This site, on a MobA/VirD2-like nuclease domain-containing protein from Nostocaceae, poses a mixed chemical problem. It offers a strand edge whose backbone needs hydrogen-bond partners, a loop with more exposed backbone, and a helix carrying both aromatic and polar side chains. A binder has to match all of these with one surface.

The target sequence is: MRMIIEESAIESFSILEEIAWNRKTCSVSFLDIHAETSEIIASFQALSYRRPKLKKVGIYTIITLKNLHQPLTEESCQQILNQYVHGIGWDDLQSISFWEITPDSLHLHIIFNRVTPTGKLIDLACLGADWKQYELLQRCCSQVVQKSLSQWDQGKLNSSSRVGIQISV

The starting design, a 74-residue minibinder, is: MSELARRLLAEGFTVIEARSLDSGNRILVAFDPSGRKSLTVIHIPGRQPVRIVIVDGVPDAEFISDEEAEEVLR

The two are predicted to dock like this:
Amino acid sequence: MRMIIEESAIESFSILEEIAWNRKTCSVSFLDIHAETSEIIASFQALSYRRPKLKKVGIYTIITLKNLHQPLTEESCQQILNQYVHGIGWDDLQSISFWEITPDSLHLHIIFNRVTPTGKLIDLACLGADWKQYELLQRCCSQVVQKSLSQWDQGKLNSSSRVGIQISV
Amino acid sequence: MSELARRLLAEGFTVIEARSLDSGNRILVAFDPSGRKSLTVIHIPGRQPVRIVIVDGVPDAEFISDEEAEEVLR
């Protein structure tokens, strides 16, 4: 399995029109999941306007898993996303995420507001540097993939994932 | 993707690559199939790159050149 993590700043939330195109919404934080893309952009802009001189208004994370032996479920994608967001400490940020699954890959796209709900700024110098959390995320992903293969081989066994418990320690 | 990362994937290693265009930070982490061997290469701009090799829980860390890091992280 290959995991690729890209963490970069964005200067406009209008990028959501492109990112949301042909992708399913995975989750939201401090946003209305039923809102249209234009309404979501307006919500991001309203919060970032608390810092009206800010040029880099958001953070864009892409997580790619490649060389999967079978497609992941939406539940597994949600677990991977939650592990990432919790592991880097950004549970409290306004965010939206999208996913696309192929037979051998997963692509997660996450937009965060750089302005917190309390008006603080996320430091961009930390982007791409949290190697311990990326390792924990990989362990989470490996366990999720292993469990999906086991459920497929044994049919539809009713078992819950323990991946989040192991990673959140 | 680097030649080393491609070779490690072909040998069955799990490979993690992380980067930021804003900070310039780049990281590679690789594990062998048994989990007994790992390679980590870290480059934070303004700092000397680091290579950490772990075999059977025994770490060996060294500073490497920018050229060596670029070969792994490109």
């Amino acid at each position: 399995m290959r995991m690729i993590i890209e963490e970069s700043a964005i200067e406009s939330f209008s990028i959501l029109e492109e990112i949301a195109w042909n992708r399913k919404t995975c989750s939201v934080s401090f946003l209305d999941i039923h809102a249209e893309t234009s309404e979501i952009i307006a919500s991001f802009q309203a919060l970032s306007y608390r810092r009206p001189k800010l040029k880099k208004v958001g953070i864009y994370t892409i997580i790619t898993l490649k060389n999967l032996h079978q497609p992941l479920t939406e539940e597994s994608c949600q677990q991977i996303l939650n592990q990432y967001v919790h592991g880097i400490g950004w549970d409290d940020l306004q965010s939206i995420s999208f996913w696309e699954i192929t037979p051998d890959s997963l692509h997660l796209h996450i937009i965060f507001n750089r302005v917190t709900p309390t008006g603080k700024l996320i430091d961009l110098a930390c982007l791409g540097a949290d190697w311990k959390q990326y390792e924990l995320l990989q362990r989470c992903c490996s366990q999720v993939v292993q469990k999906s293969l086991s459920q497929w081989d044994q049919g539809k066994l009713n078992s819950s994932s323990r991946v989040g418990i192991q990673i959140s320690v | 993707m680097s030649e080393l990362a491609r070779r490690l994937l072909a040998e069955g290693f799990t490979v993690i690559e992380a980067r930021s265009l804003d900070s310039g930070n780049r990281i590679l982490v690789a594990f062998d199939p048994s989990g007994r061997k790992s390679l980590t290469v870290i480059h934070i701009p303004g700092r000397q790159p680091v290579r950490i090799v772990i075999v059977d829980g025994v770490p060996d860390a060294e500073f490497i050149s920018d050229e060596e890091a670029e070969e792994v992280l490109r």

All the structures and binding outcomes here are computed, not measured. Each round edits the working design, meaning the best binder so far. At the start, the binder's first strand pairs with target residues M1 to E7, while its second and third strands face the target's A125–A129 loop and the helix that follows.

## Round 1: I16→V

Binder I16, on the first strand, rests against target M3, Y134 and Q138. In this binder, I16→V is predicted to boost binding greatly, and it enters the working design.

Valine keeps M3 and Q138 but gives up Y134. It remains β-branched and well suited to a strand, so my inference is that losing a methyl group eases crowding between the target's strand and helix.

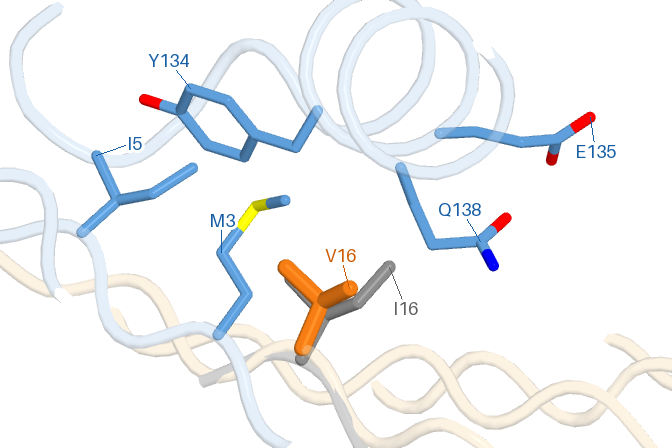
I16→V with target M3, I5, Y134, E135 and Q138, showing the old side chain in gray, the new one in orange and target residues in blue. Only one of the repeated predictions is pictured each time, with dashes for its possible hydrogen bonds; a bond that most other predictions lack is treated as absent in the text.

## Round 2: I27→W

On the second strand, binder I27 touches target A129, W131 and Y134. In simulations of the complex, the I27→W variant is predicted to bind less favorably than the working design, so it is dropped.

Tryptophan keeps those neighbors, adds target D130 and hydrogen-bonds to the G128 backbone. However, the binder shifts, its T14 leaves target Q138, and its hydrogen bonding to target E7 rearranges. Fitting in the large ring probably costs more than the added contacts return.

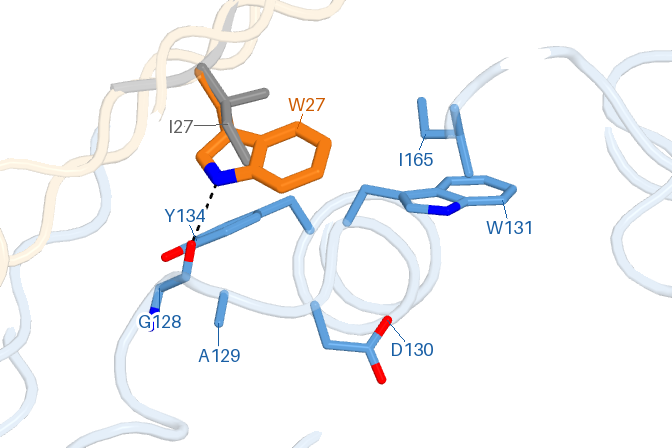
I27→W near target G128, A129, D130, W131 and Y134, with the old binder laid onto the new pose.

## Round 3: V16→Y

Binder V16 sits against target M3 and Q138. Against the target, the V16→Y form is predicted to perform far worse than the working design, and valine stays.

Tyrosine reaches target M3 and Y134 but loses Q138. The pose moves, separating binder T14 from target Q138 and binder A18 from target Y134. With valine ahead of both isoleucine and tyrosine, limited space is the likely explanation.

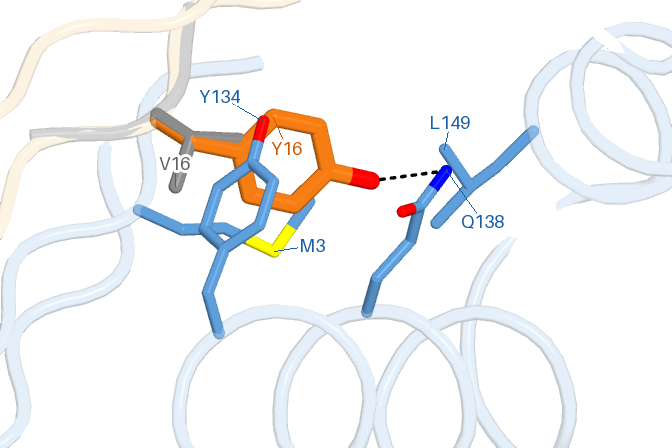
V16→Y near target M3, Y134 and Q138, with the old binder laid onto the new pose.

## Round 4: I27→T

This edit puts a smaller, polar residue in place of binder I27, which contacts target A129, W131 and Y134. In this binder, I27→T gives a large boost in predicted binding and is carried forward.

Threonine holds on to both aromatics and hydrogen-bonds to the backbone of target G128. Binder V16 and A18 now reach target I5, and binder I44 picks up A129, though binder S23 lets go of the target loop. Tryptophan also bonds to G128, so that bond alone is not enough. Threonine's advantage is probably that it supplies the bond from a compact, strand-friendly side chain.

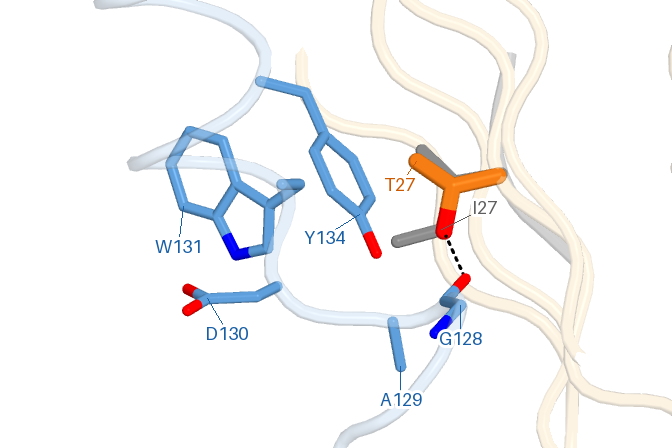
I27→T with target G128, A129, D130, W131 and Y134.

## Round 5: F31→Q

Binder F31, on the second strand, lies against E135 and Q138 of the target helix. In complex with the target, the F31→Q variant is predicted to bind far less favorably than the working design and is set aside.

No reliable pose emerges, so there are no new contacts to read. Glutamate and glutamine have nonpolar stems beneath their polar tips, and a flat ring plausibly covers those stems better than a flexible amide side chain can.

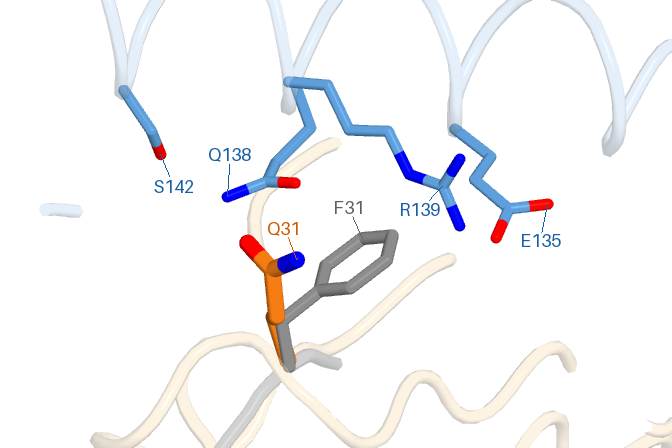
F31→Q laid onto the earlier design's pose, with target E135, Q138, R139 and S142.

## Round 6: V15→F

Binder V15 pairs through its backbone with target M1 and M3. The modelled V15→F form performs worse than the working design, which keeps its valine.

Phenylalanine leans on target R2 and retains the M3 pairing, but the backbone bond to target M1 disappears, as does binder T14's contact with that residue. This suggests that the ring loosens the end of the paired strands.

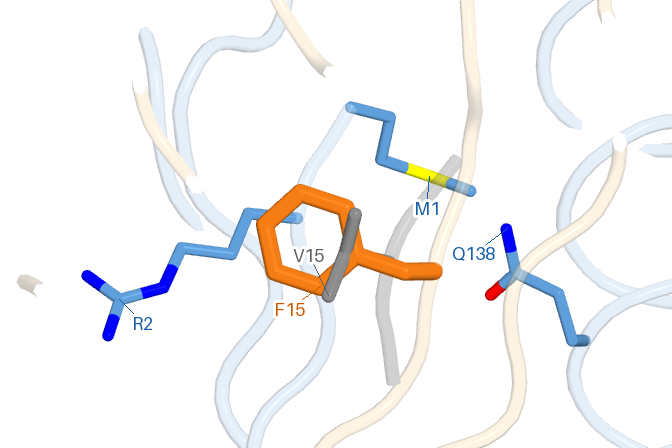
V15→F with target M1, R2 and Q138.

## Round 7: V29→F

Binder V29, on the second strand, only grazes target W131 and Y134. In this binder, V29→F reduces predicted binding and is not kept.

The ring reaches target E135, but binder F31 loses that same contact. Binder T27 also parts from target Y134, and binder V16 from target I5. The extra bulk seems to displace packing that its neighbors already provide.

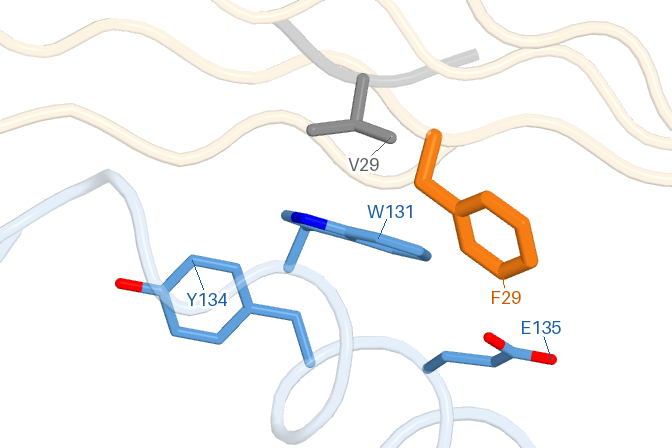
V29→F with target W131, Y134 and E135.

## Round 8: A18→V and V72→L

Binder A18, on the first strand, nestles against target I5 and Y134, while V72, on the binder's second helix, has no lasting target contact. From simulations of the complex, the variant with A18→V and V72→L is expected to bind far less favorably than the working design. Neither edit is retained.

V18 keeps alanine's partners and adds target G128, and L72 still makes no steady contact, so the contacts don't explain the drop. Crowding at 18 or a disturbed binder fold around 72 is possible, but the pair cannot be separated.

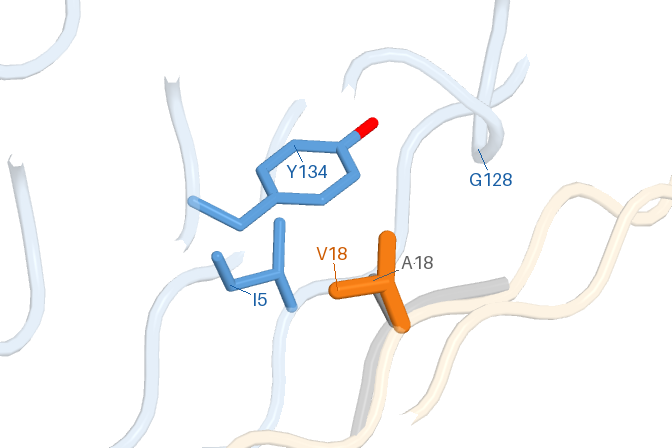
A18→V with target I5, G128 and Y134.

## Round 9: E17→R and S20→D

Binder E17 forms a salt bridge with target R2 and pairs with the backbone of M3 and I5. Further along the strand, binder S20 touches target L127. The form carrying E17→R and S20→D is predicted to perform far worse than the working design, and both edits are discarded.

The variant has no trustworthy pose. Arginine would put a positive charge beside target R2, and aspartate could bury a negative one against L127. Either or both might be responsible.

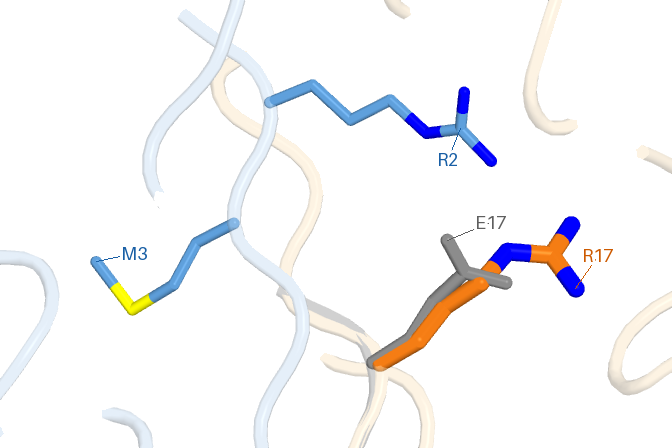
E17→R with target R2 and M3.

## Round 10: M1→D

The binder's own M1, in a terminal loop, rests on target R2. In this binder, M1→D reduces computed binding, so methionine remains.

Aspartate stays against R2 and adds a salt bridge, while binder F31 gains target R139. Those contacts don't account for the loss. An exposed ion pair at a mobile chain end may simply be worth little in competition with water.

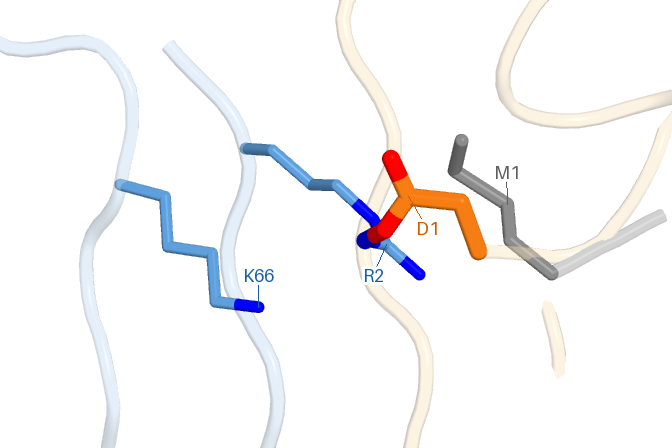
Binder M1→D with target R2 and K66.

## Round 11: F13→W and T14→D

Binder F13, in a loop, just brushes target M1, and T14, at the start of the first strand, touches target M1 and Q138. In simulations, the variant with F13→W and T14→D is predicted to bind more favorably than the working design, and both edits are adopted.

D14 hydrogen-bonds to the backbone of target M1 and to Q138, linking the target's strand and helix. W13 remains marginal at the interface. The new bonds are a plausible source of the gain, but neither edit is tested alone.

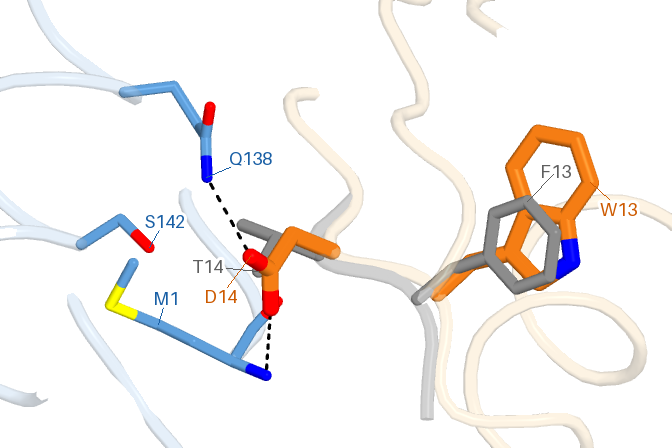
T14→D and F13→W with target M1, Q138 and S142.

## Round 12: R26→Q

Binder R26, on the second strand, makes only glancing contact with target G128. The R26→Q form is predicted to perform on a par with the working design, which keeps arginine.

Glutamine is just as peripheral, suggesting that the positive charge here contributes little to the interface.

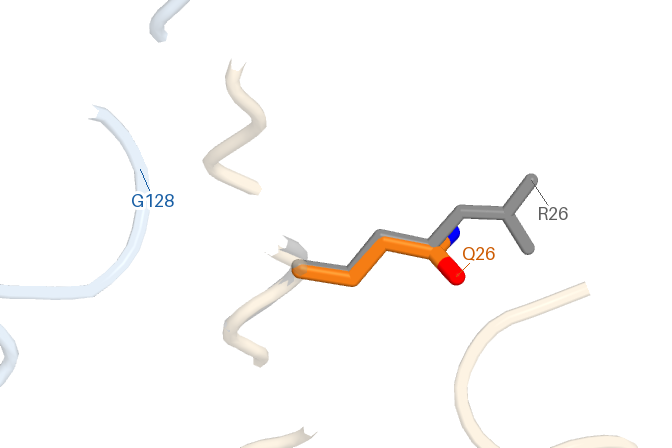
R26→Q with target G128.

## Round 13: S20→I

Binder S20 ends the first strand, next to target L127. In this binder, S20→I sharply reduces predicted binding and is rejected.

The complex cannot be placed with confidence. Although a neighboring leucine might seem to invite a hydrophobe, this spot also lies near exposed target backbone, where a branched, nonpolar side chain may fit poorly.

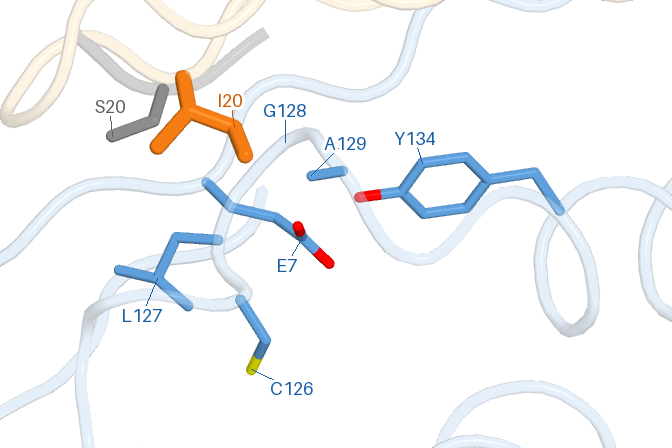
S20→I laid onto the earlier design's pose, with target E7, C126, L127, G128, A129 and Y134.

## Round 14: I42→F

On the third strand, binder I42 meets target W131. In complex with the target, the I42→F variant is predicted to bind about as favorably as the working design, so isoleucine stays.

Phenylalanine contacts the same tryptophan. Either side chain apparently supplies enough nonpolar surface, with no evident reward for an aromatic ring.

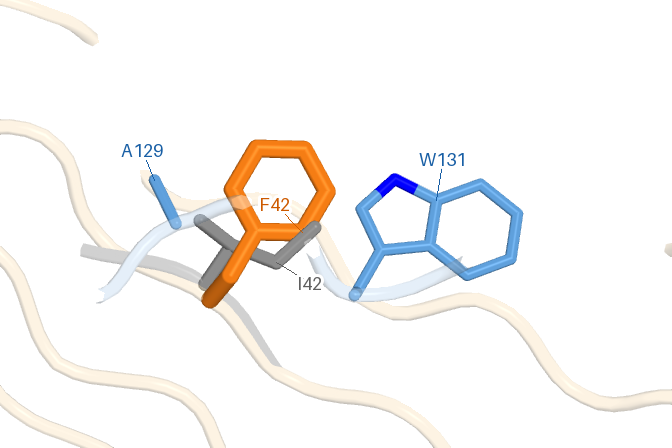
I42→F with target A129 and W131.

## Round 15: S20→N

Here binder S20, beside target L127, trades its hydroxyl for an amide. The modelled S20→N form performs on a par with the working design, and serine is retained.

Asparagine keeps the L127 contact and hydrogen-bonds to its backbone. Binder L21 gains target E6, while binder D22 loses its packing against target A9, so the changes may cancel. Of the residues tried at 20, the neutral polar ones appear best tolerated.

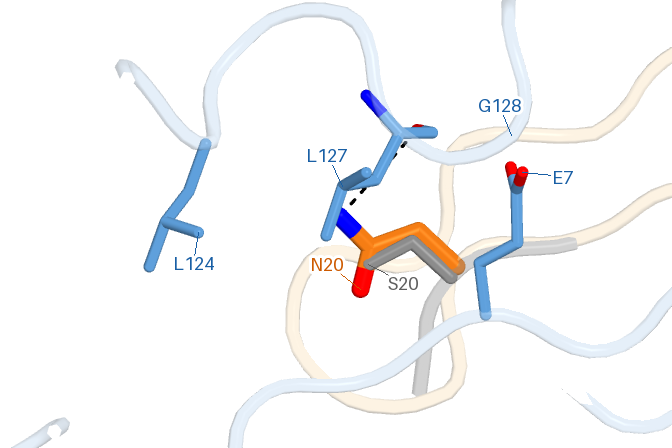
S20→N with target E7, L124, L127 and G128.

## What the predictions favor

The best design overall is the one from round 11, carrying F13→W, T14→D, I16→V and I27→T. It is predicted to bind far better than the start, and its interface is modelled with confidence.

Its sequence is: MSELARRLLAEGWDVVEARSLDSGNRTLVAFDPSGRKSLTVIHIPGRQPVRIVIVDGVPDAEFISDEEAEEVLR

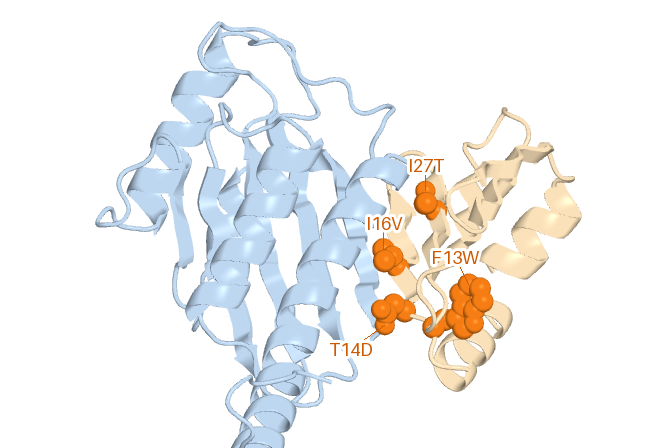
The final complex, with the target in pale blue, the binder in pale orange and the side chains that differ from the start as orange spheres.

The predictions favor a binder that pairs with the target's strand through the backbone of positions 15, 17 and 19, with binder E17 and R19 meeting the opposite charges of target R2 and E6. The side chains between them are small and nonpolar: valine at 16 and alanine at 18. Aspartate at 14, favored together with tryptophan at 13, ties the strand's end to target M1 and Q138.

Along the target loop, the favored design is polar. It has serine at 20, where asparagine also serves, N25 bonding to target backbone, and a compact threonine at 27 that reaches both target G128 and the nearby aromatics. Against the target helix, the predictions favor phenylalanine at 31 and a hydrophobe, either isoleucine or phenylalanine, at 42.

They disfavor large aromatics at binder positions 15, 16, 27 and 29, isoleucine at 20, glutamine at 31 and aspartate at 1. The pairs E17→R with S20→D and A18→V with V72→L also fare badly. Extra contacts often come with weaker predicted binding here, so the favored side chains are those that fit while leaving the strand pairing and neighboring packing intact.